Scientist: The target is a DUF4156 domain-containing protein from an unclassified Bacteriovorax, possibly just one domain of it: MKTLTLSILAVLTLTSCAVSKTKLTAQGDKIKVVHKKPSKCSAVVSVIGENDEGVLDLATNHARNLAGEKSANTLHVTDEVSHGSKWRVHATGYICK

The starting nanobody, numbered sequentially, is: QVQLVETGGGLVQPGGSLRLSCTASGFTFSDYRMTWYRQAPGKQRELVAVINPDGGRANYTDSVRGRFTISRDNTKNMVYLQMNSLKPEDTAVYYCNVYGSSSWGQGTQVTVSS

Predicted structure:
Amino acid sequence: MKTLTLSILAVLTLTSCAVSKTKLTAQGDKIKVVHKKPSKCSAVVSVIGENDEGVLDLATNHARNLAGEKSANTLHVTDEVSHGSKWRVHATGYICK
Amino acid sequence: QVQLVETGGGLVQPGGSLRLSCTASGFTFSDYRMTWYRQAPGKQRELVAVINPDGGRANYTDSVRGRFTISRDNTKNMVYLQMNSLKPEDTAVYYCNVYGSSSWGQGTQVTVSS
């Protein structure tokens, strides 16, 4: 009698613990997004957020993470540009208050 | 709180046109970029169009460029989507939203079928 055990090893997709650039970091999550230039704030960085799957909110999250790395607390979104299915978000990071 | 009400959907033949409307409240409408998204059954919600706060600049996903037009009326707190040359692939629930918000309305169904 031979028992045949089917191994599911071939279907195992390696789910990396690597942080996606569009997953909000702690610093990115704290950033306020605004659509008018904030007053009485200091500009600290210009960033371009992107998402390879063309999702604008994810591109915005990437921009928040980039600005958060430079200690911004406010992100002024200035433009959105599409190319194919990709969207890029242009923004300026500020320190306000 | 942000409230969004989409209207204007319906059943239309391929090649037809529809105009969607969105009434927005609970925020300073003229300060924000506005968007239209769509979601077909079993698919992720996808961005269709975006318009800047004063209405002077718009961008579109490639599949609708030249067929759809986003516009806004800041005196009425309304955003619109004019959809021309409709295709079966445009069948979806359409949502307006304020840029960067996770608050969604009920949407309006657009069905393009012969």

Colleague: All structures and outcomes here are computed predictions, untested by experiment.

Scientist: What does V50Q do in the nanobody's CDR2?

Colleague: The starting design has no reliable pose, so V50 has no contacts to report. Predicted affinity decreases. The mutant's placement is also uncertain, leaving the cause open.

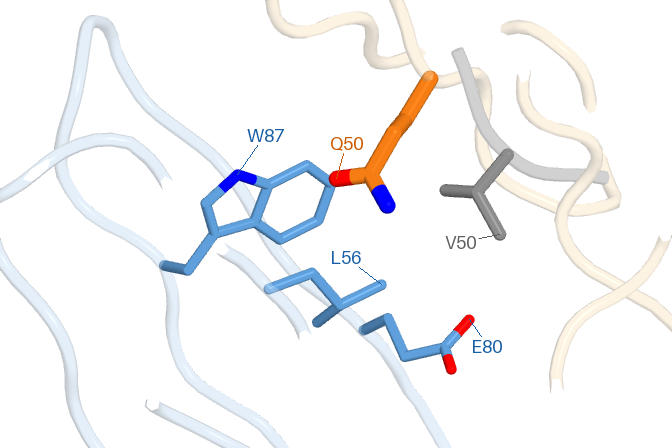
V50Q near target L56, E80 and W87, with the old side chain gray, the new one orange and target residues blue. Here and below, any dashes link polar atoms that lie close in one sampled model; the text goes by what most predictions agree on, which may be fewer bonds.

Scientist: And Y99W, a larger aromatic in CDR3?

Colleague: Y99's partners are unknown. The change is predicted to be tolerated, with no real gain or settled pose, so we keep tyrosine.

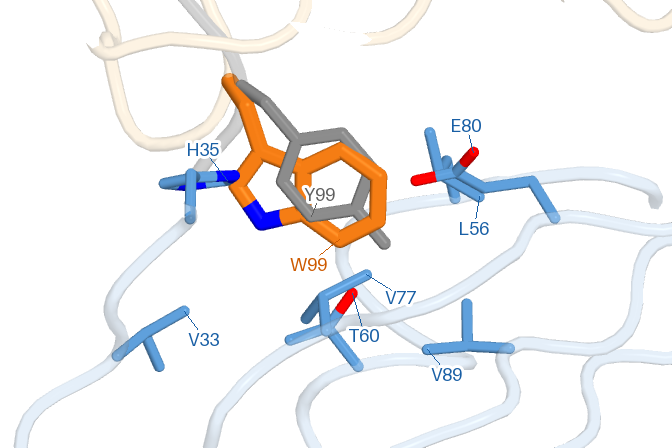
Y99W near target H35, L56, T60 and E80.

Scientist: What about N59Y in CDR2?

Colleague: N59 has no dependable contacts either. Tyrosine is predicted to be damaging, and the pose stays unresolved.

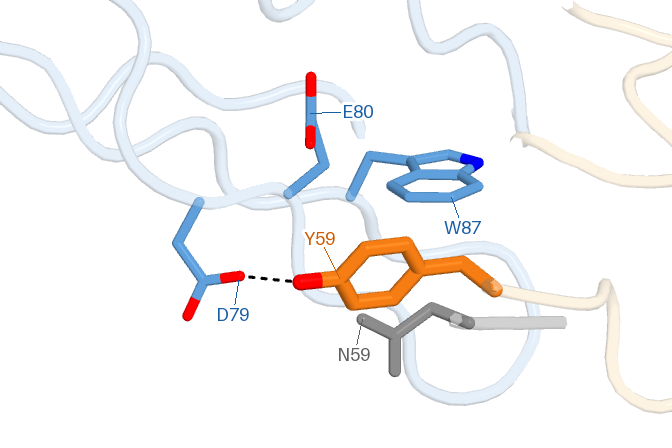
N59Y near target D79, E80 and W87.

Scientist: Suppose the ring has no hydroxyl, as in N59F?

Colleague: That also lowers predicted affinity relative to the start, with no trustworthy geometry to explain it.

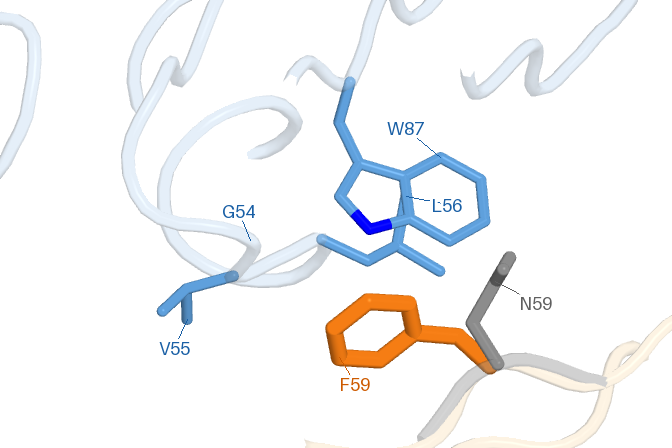
N59F near target V55, L56 and W87, with the old binder overlaid on the new pose.

Scientist: How does R57P fare in the same loop?

Colleague: R57's partners are undefined, and the change is predicted to destabilize the complex. Proline removes a charge and restricts the backbone, but without a clear pose neither can be blamed.

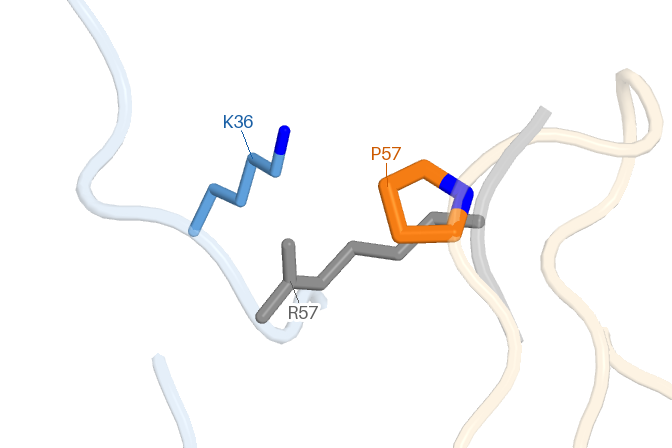
R57P near target K36, with the old binder overlaid on the new pose.

Scientist: And an aliphatic side chain, N59L?

Colleague: Predicted affinity decreases, again without a credible pose. All three replacements are larger and more hydrophobic than asparagine, so this position may prefer something small and polar.

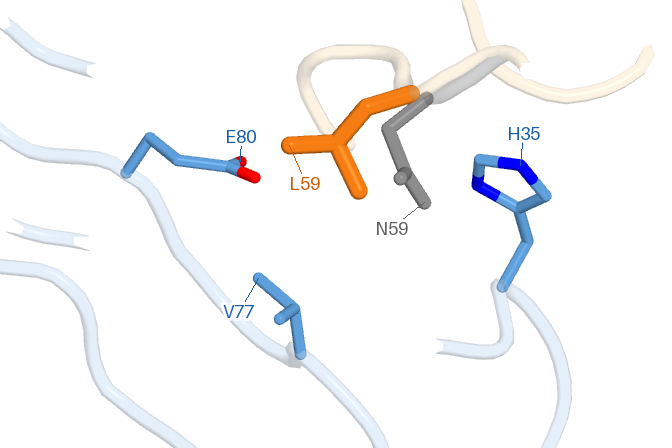
N59L near target H35, V77 and E80, with the old binder overlaid on the new pose.

Scientist: What happens with R33N in CDR1?

Colleague: R33 has no established contacts. Predicted affinity increases greatly, and this becomes the working design. A defined pose appears, with N33 resting against target H35, making a backbone hydrogen bond to it, and hydrogen-bonding to target E80. The shorter side chain probably fits where arginine could not.

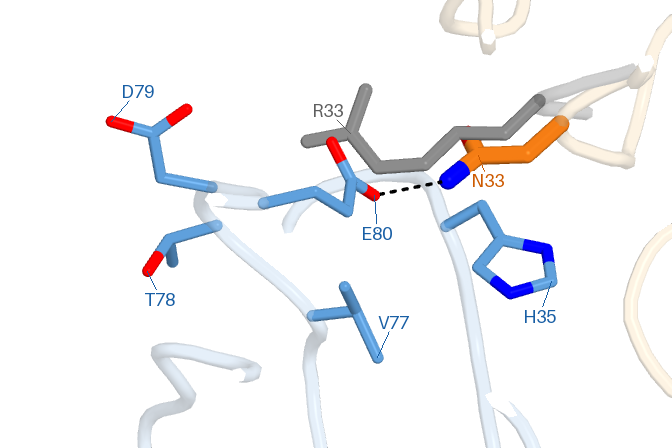
R33N near target H35, D79 and E80.

Scientist: With N33 in place, what about R57N?

Colleague: Binder R57 lies against target D79, forms salt bridges with D79 and E80, and hydrogen-bonds to the T78 backbone. The change is predicted to be severely damaging. Asparagine manages only a hydrogen bond to D79, while binder N59 loses its bond to E80 and binder T61 loses target G84 and W87. This acidic strand seems to need a positive partner.

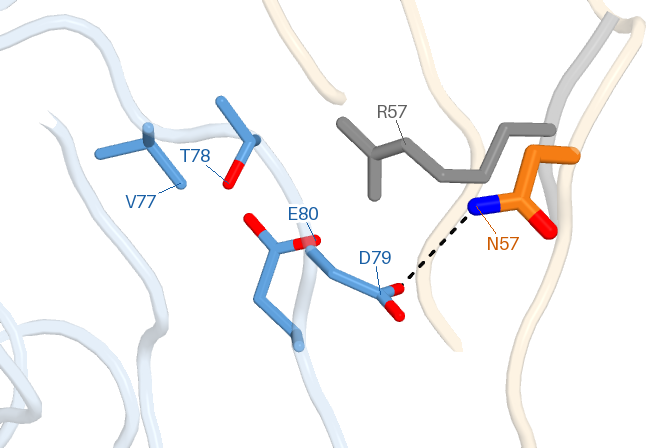
R57N near target T78, D79 and E80.

Scientist: What does Y99R do?

Colleague: Y99 sits against target H35 and T60. Arginine is predicted to be advantageous and joins the working design. It touches target H35, L56 and E80, hydrogen-bonds to T60 and forms a salt bridge with E80. Those polar contacts apparently outweigh the losses elsewhere: binder R57 and N59 give up their bonds to E80, and binder T61 leaves W87.

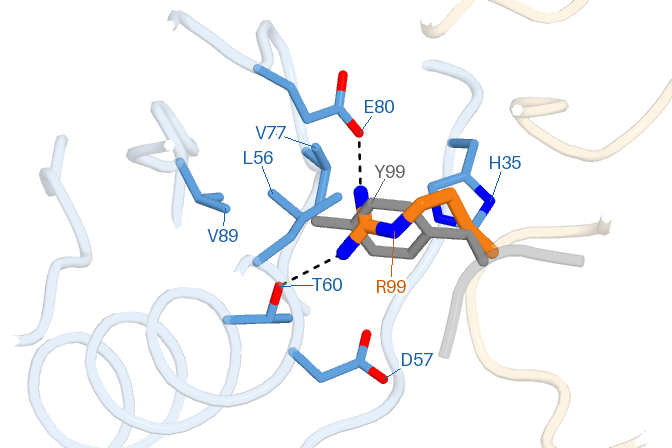
Y99R near target H35, L56, T60 and E80.

Scientist: And P53T in CDR2?

Colleague: P53 nestles against target H35 and K36. Predicted affinity increases, so the working design now carries R33N+P53T+Y99R. Threonine touches the same two residues, so its contacts don't explain the gain. Removing proline's backbone constraint may help.

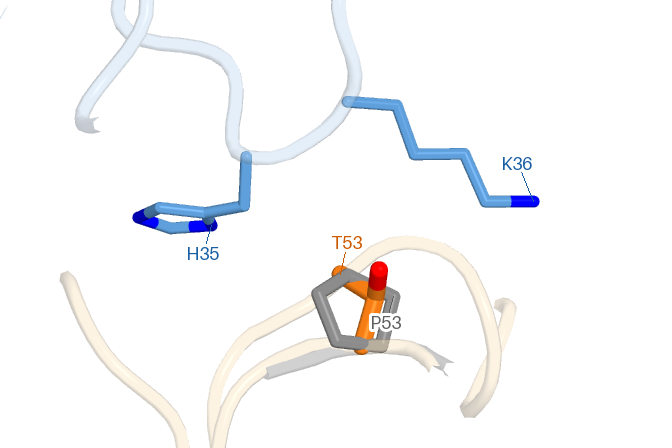
P53T near target H35 and K36.

Scientist: What if we trim position 99 with R99A?

Colleague: R99 now forms salt bridges with target D57 and E80, hydrogen-bonds to T60 and leans on L56. Alanine is predicted to destabilize the complex sharply. It only grazes target H35 and D57, presumably lacking both the reach and the charge to link the target's helix and strand.

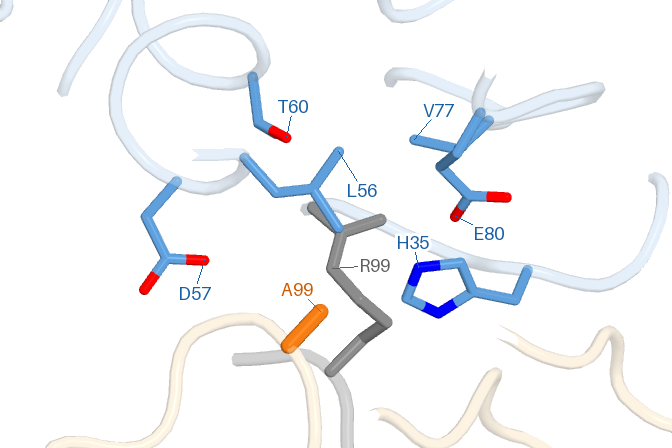
R99A near target H35, L56, D57, T60 and E80.

Scientist: How about V50T, which keeps nearly the same shape?

Colleague: V50 packs against target E80 and W87. Predicted affinity decreases steeply. Threonine keeps both contacts and adds a hydrogen bond to the E80 backbone, while binder D31 gains contact with target K36, and N33 and R99 with E80. However, binder N59 loses its hydrogen bond to D79, and T61 and D62 lose theirs to G84. A polar group beside W87 may shift the whole fit.

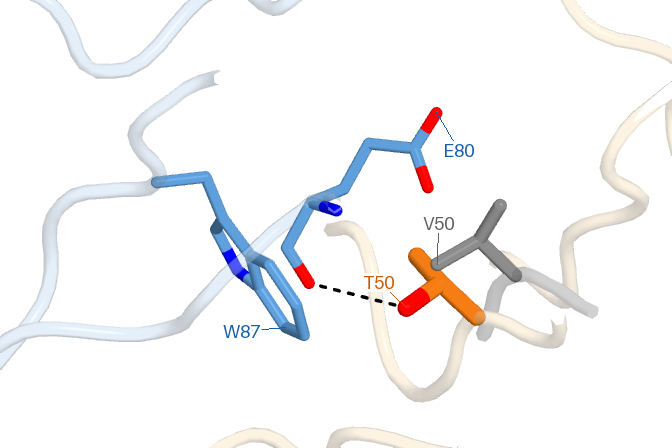
V50T near target E80 and W87.

Scientist: What about reversing a charge with R57D?

Colleague: Binder R57 now contacts just target D79, through packing and a salt bridge. The swap is predicted to be damaging. It puts two negative charges close together, probably replacing attraction with repulsion, although that doesn't explain why asparagine cost more in an earlier design.

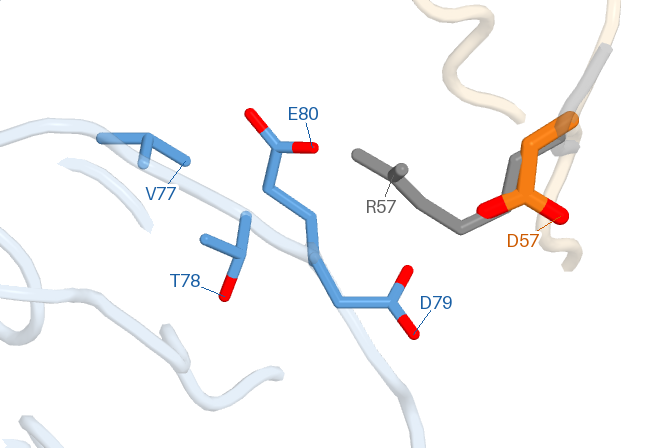
R57D near target D79 and E80.

Scientist: And R57K, at that same salt bridge?

Colleague: Predicted affinity is essentially unchanged, and arginine stays. Lysine preserves the packing and salt bridge with target D79, though binder N59 loses its hydrogen bond there. Positive charge appears to matter more than which residue supplies it.

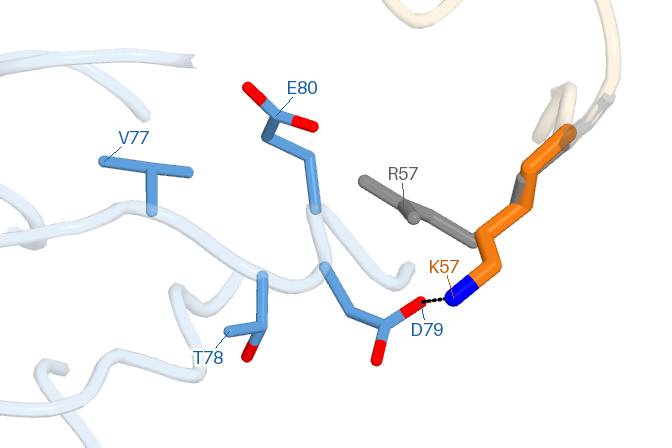
R57K near target D79 and E80.

Scientist: What does a hydrophobic residue do in R99L?

Colleague: It replaces the arginine linking target L56, D57, T60 and E80, and predicted affinity decreases markedly. Leucine touches target H35, D57 and T60 without polar bonds. Binder N33 gains a backbone hydrogen bond to H35, but N59 loses its bond to D79 and its packing on E80. Nonpolar contact seems a poor substitute for the salt bridges.

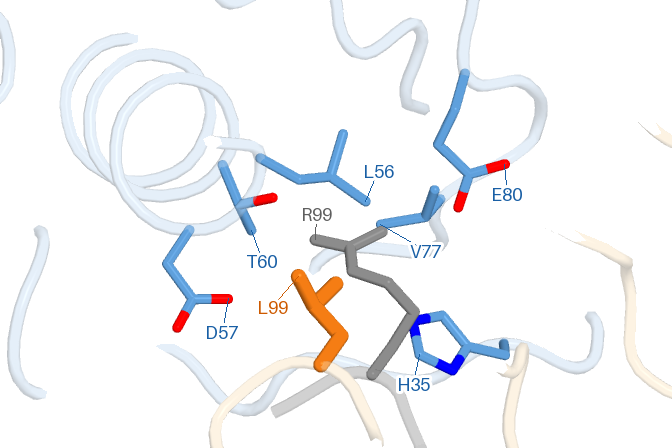
R99L near target H35, D57 and T60.

Scientist: And R99H, putting a polar ring between those target acids?

Colleague: That is predicted to be highly damaging. Histidine merely rests on target H35 and T60. Binder N33 again gains its backbone bond, and N59 loses its bond to D79. Being shorter and mostly neutral, histidine probably cannot engage both acids.

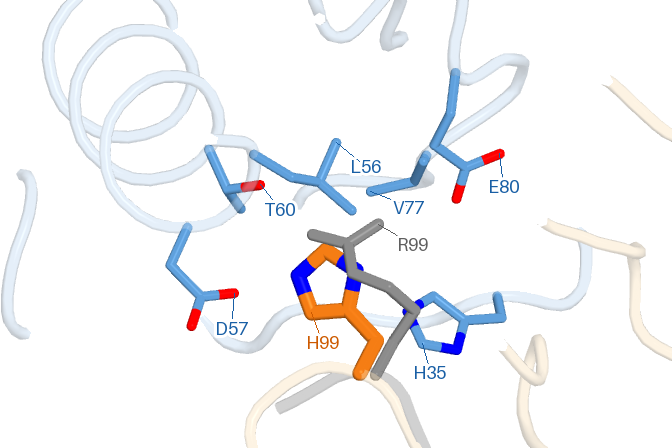
R99H near target H35, D57, T60 and E80.

Scientist: What if R99Y restores the original residue?

Colleague: Giving up arginine's contacts this way is predicted to destabilize the complex, though less than alanine, leucine or histidine. Tyrosine packs against target H35, L56, T60, V77 and E80 and keeps a hydrogen bond to T60. Binder N33 gains a bond to H35, while N59 loses its D79 bond and E80 packing. Tyrosine's reach and hydroxyl likely compensate in part for the missing charge.

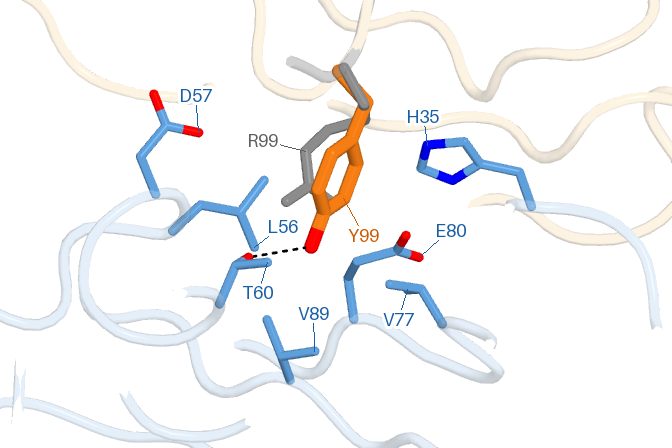
R99Y near target H35, L56, T60, V77 and E80.

Scientist: How does removing a methyl with T53S turn out?

Colleague: T53 lies against target H35 and K36. With serine, predicted affinity decreases. It gains a hydrogen bond to the H35 backbone but loses the packing that proline and threonine both provide, suggesting that some bulk matters here.

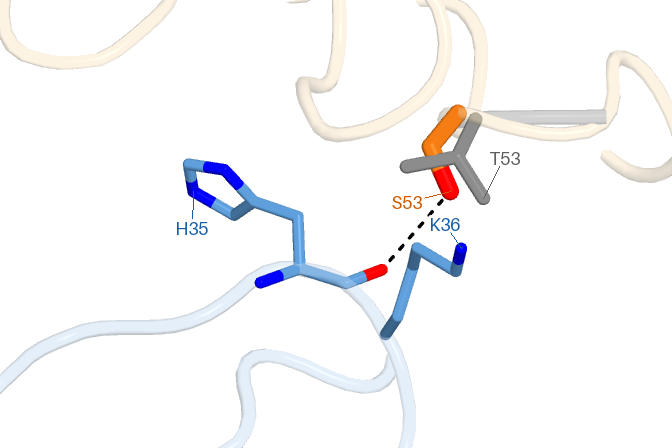
T53S near target H35 and K36.

Scientist: And R99S, with a small hydroxyl side chain?

Colleague: In place of arginine's salt bridges and T60 bond, serine is predicted to destabilize the complex severely. It only brushes target H35 and L56, so a hydroxyl seems of little use without reach.

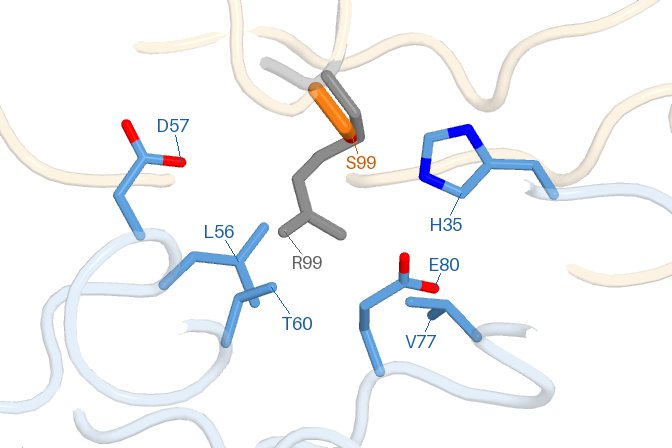
R99S near target H35, L56 and T60.

Scientist: Which design is best overall?

Colleague: R33N+P53T+Y99R, with a confidently modelled interface and predicted affinity far above the start: QVQLVETGGGLVQPGGSLRLSCTASGFTFSDYNMTWYRQAPGKQRELVAVINTDGGRANYTDSVRGRFTISRDNTKNMVYLQMNSLKPEDTAVYYCNVRGSSSWGQGTQVTVSS

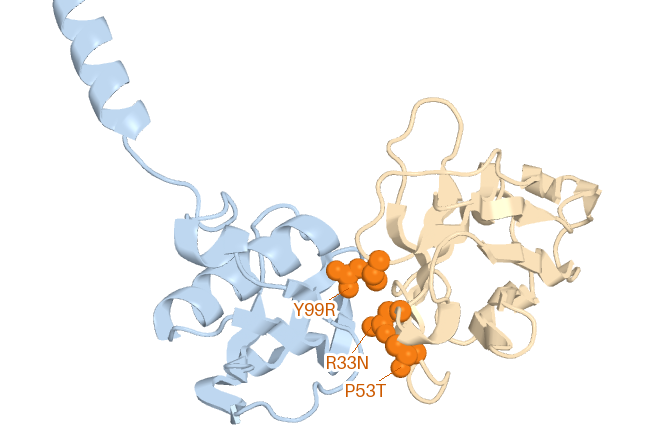
The final complex, with the target pale blue, the binder pale orange and the changed side chains as orange spheres.

Scientist: So what does this target want from a binder?

Colleague: The predictions favor positive charges facing its acids: arginine at binder 99 for target D57 and E80, and arginine or lysine at binder 57 for D79. They favor asparagine at binder 33, between target H35 and E80, threonine at 53 against H35 and K36, and nonpolar valine at 50 against W87. Asparagine also suits binder 59, hydrogen-bonding to D79 and the E80 backbone, though its alternatives were compared only without a reliable pose.

Other modelled contacts were never varied. Binder D31 pairs with target K36, framework L47 packs against L56 and W87, and framework Y60, T61, D62 and R65 hydrogen-bond to target S82 or G84.

The predictions argue against neutral or acidic residues at binder 57, short or uncharged ones at 99, polar ones at 50, bulky hydrophobic ones at 59 and arginine at 33. They also caution against gaining one hydrogen bond at the expense of packing or neighbouring bonds.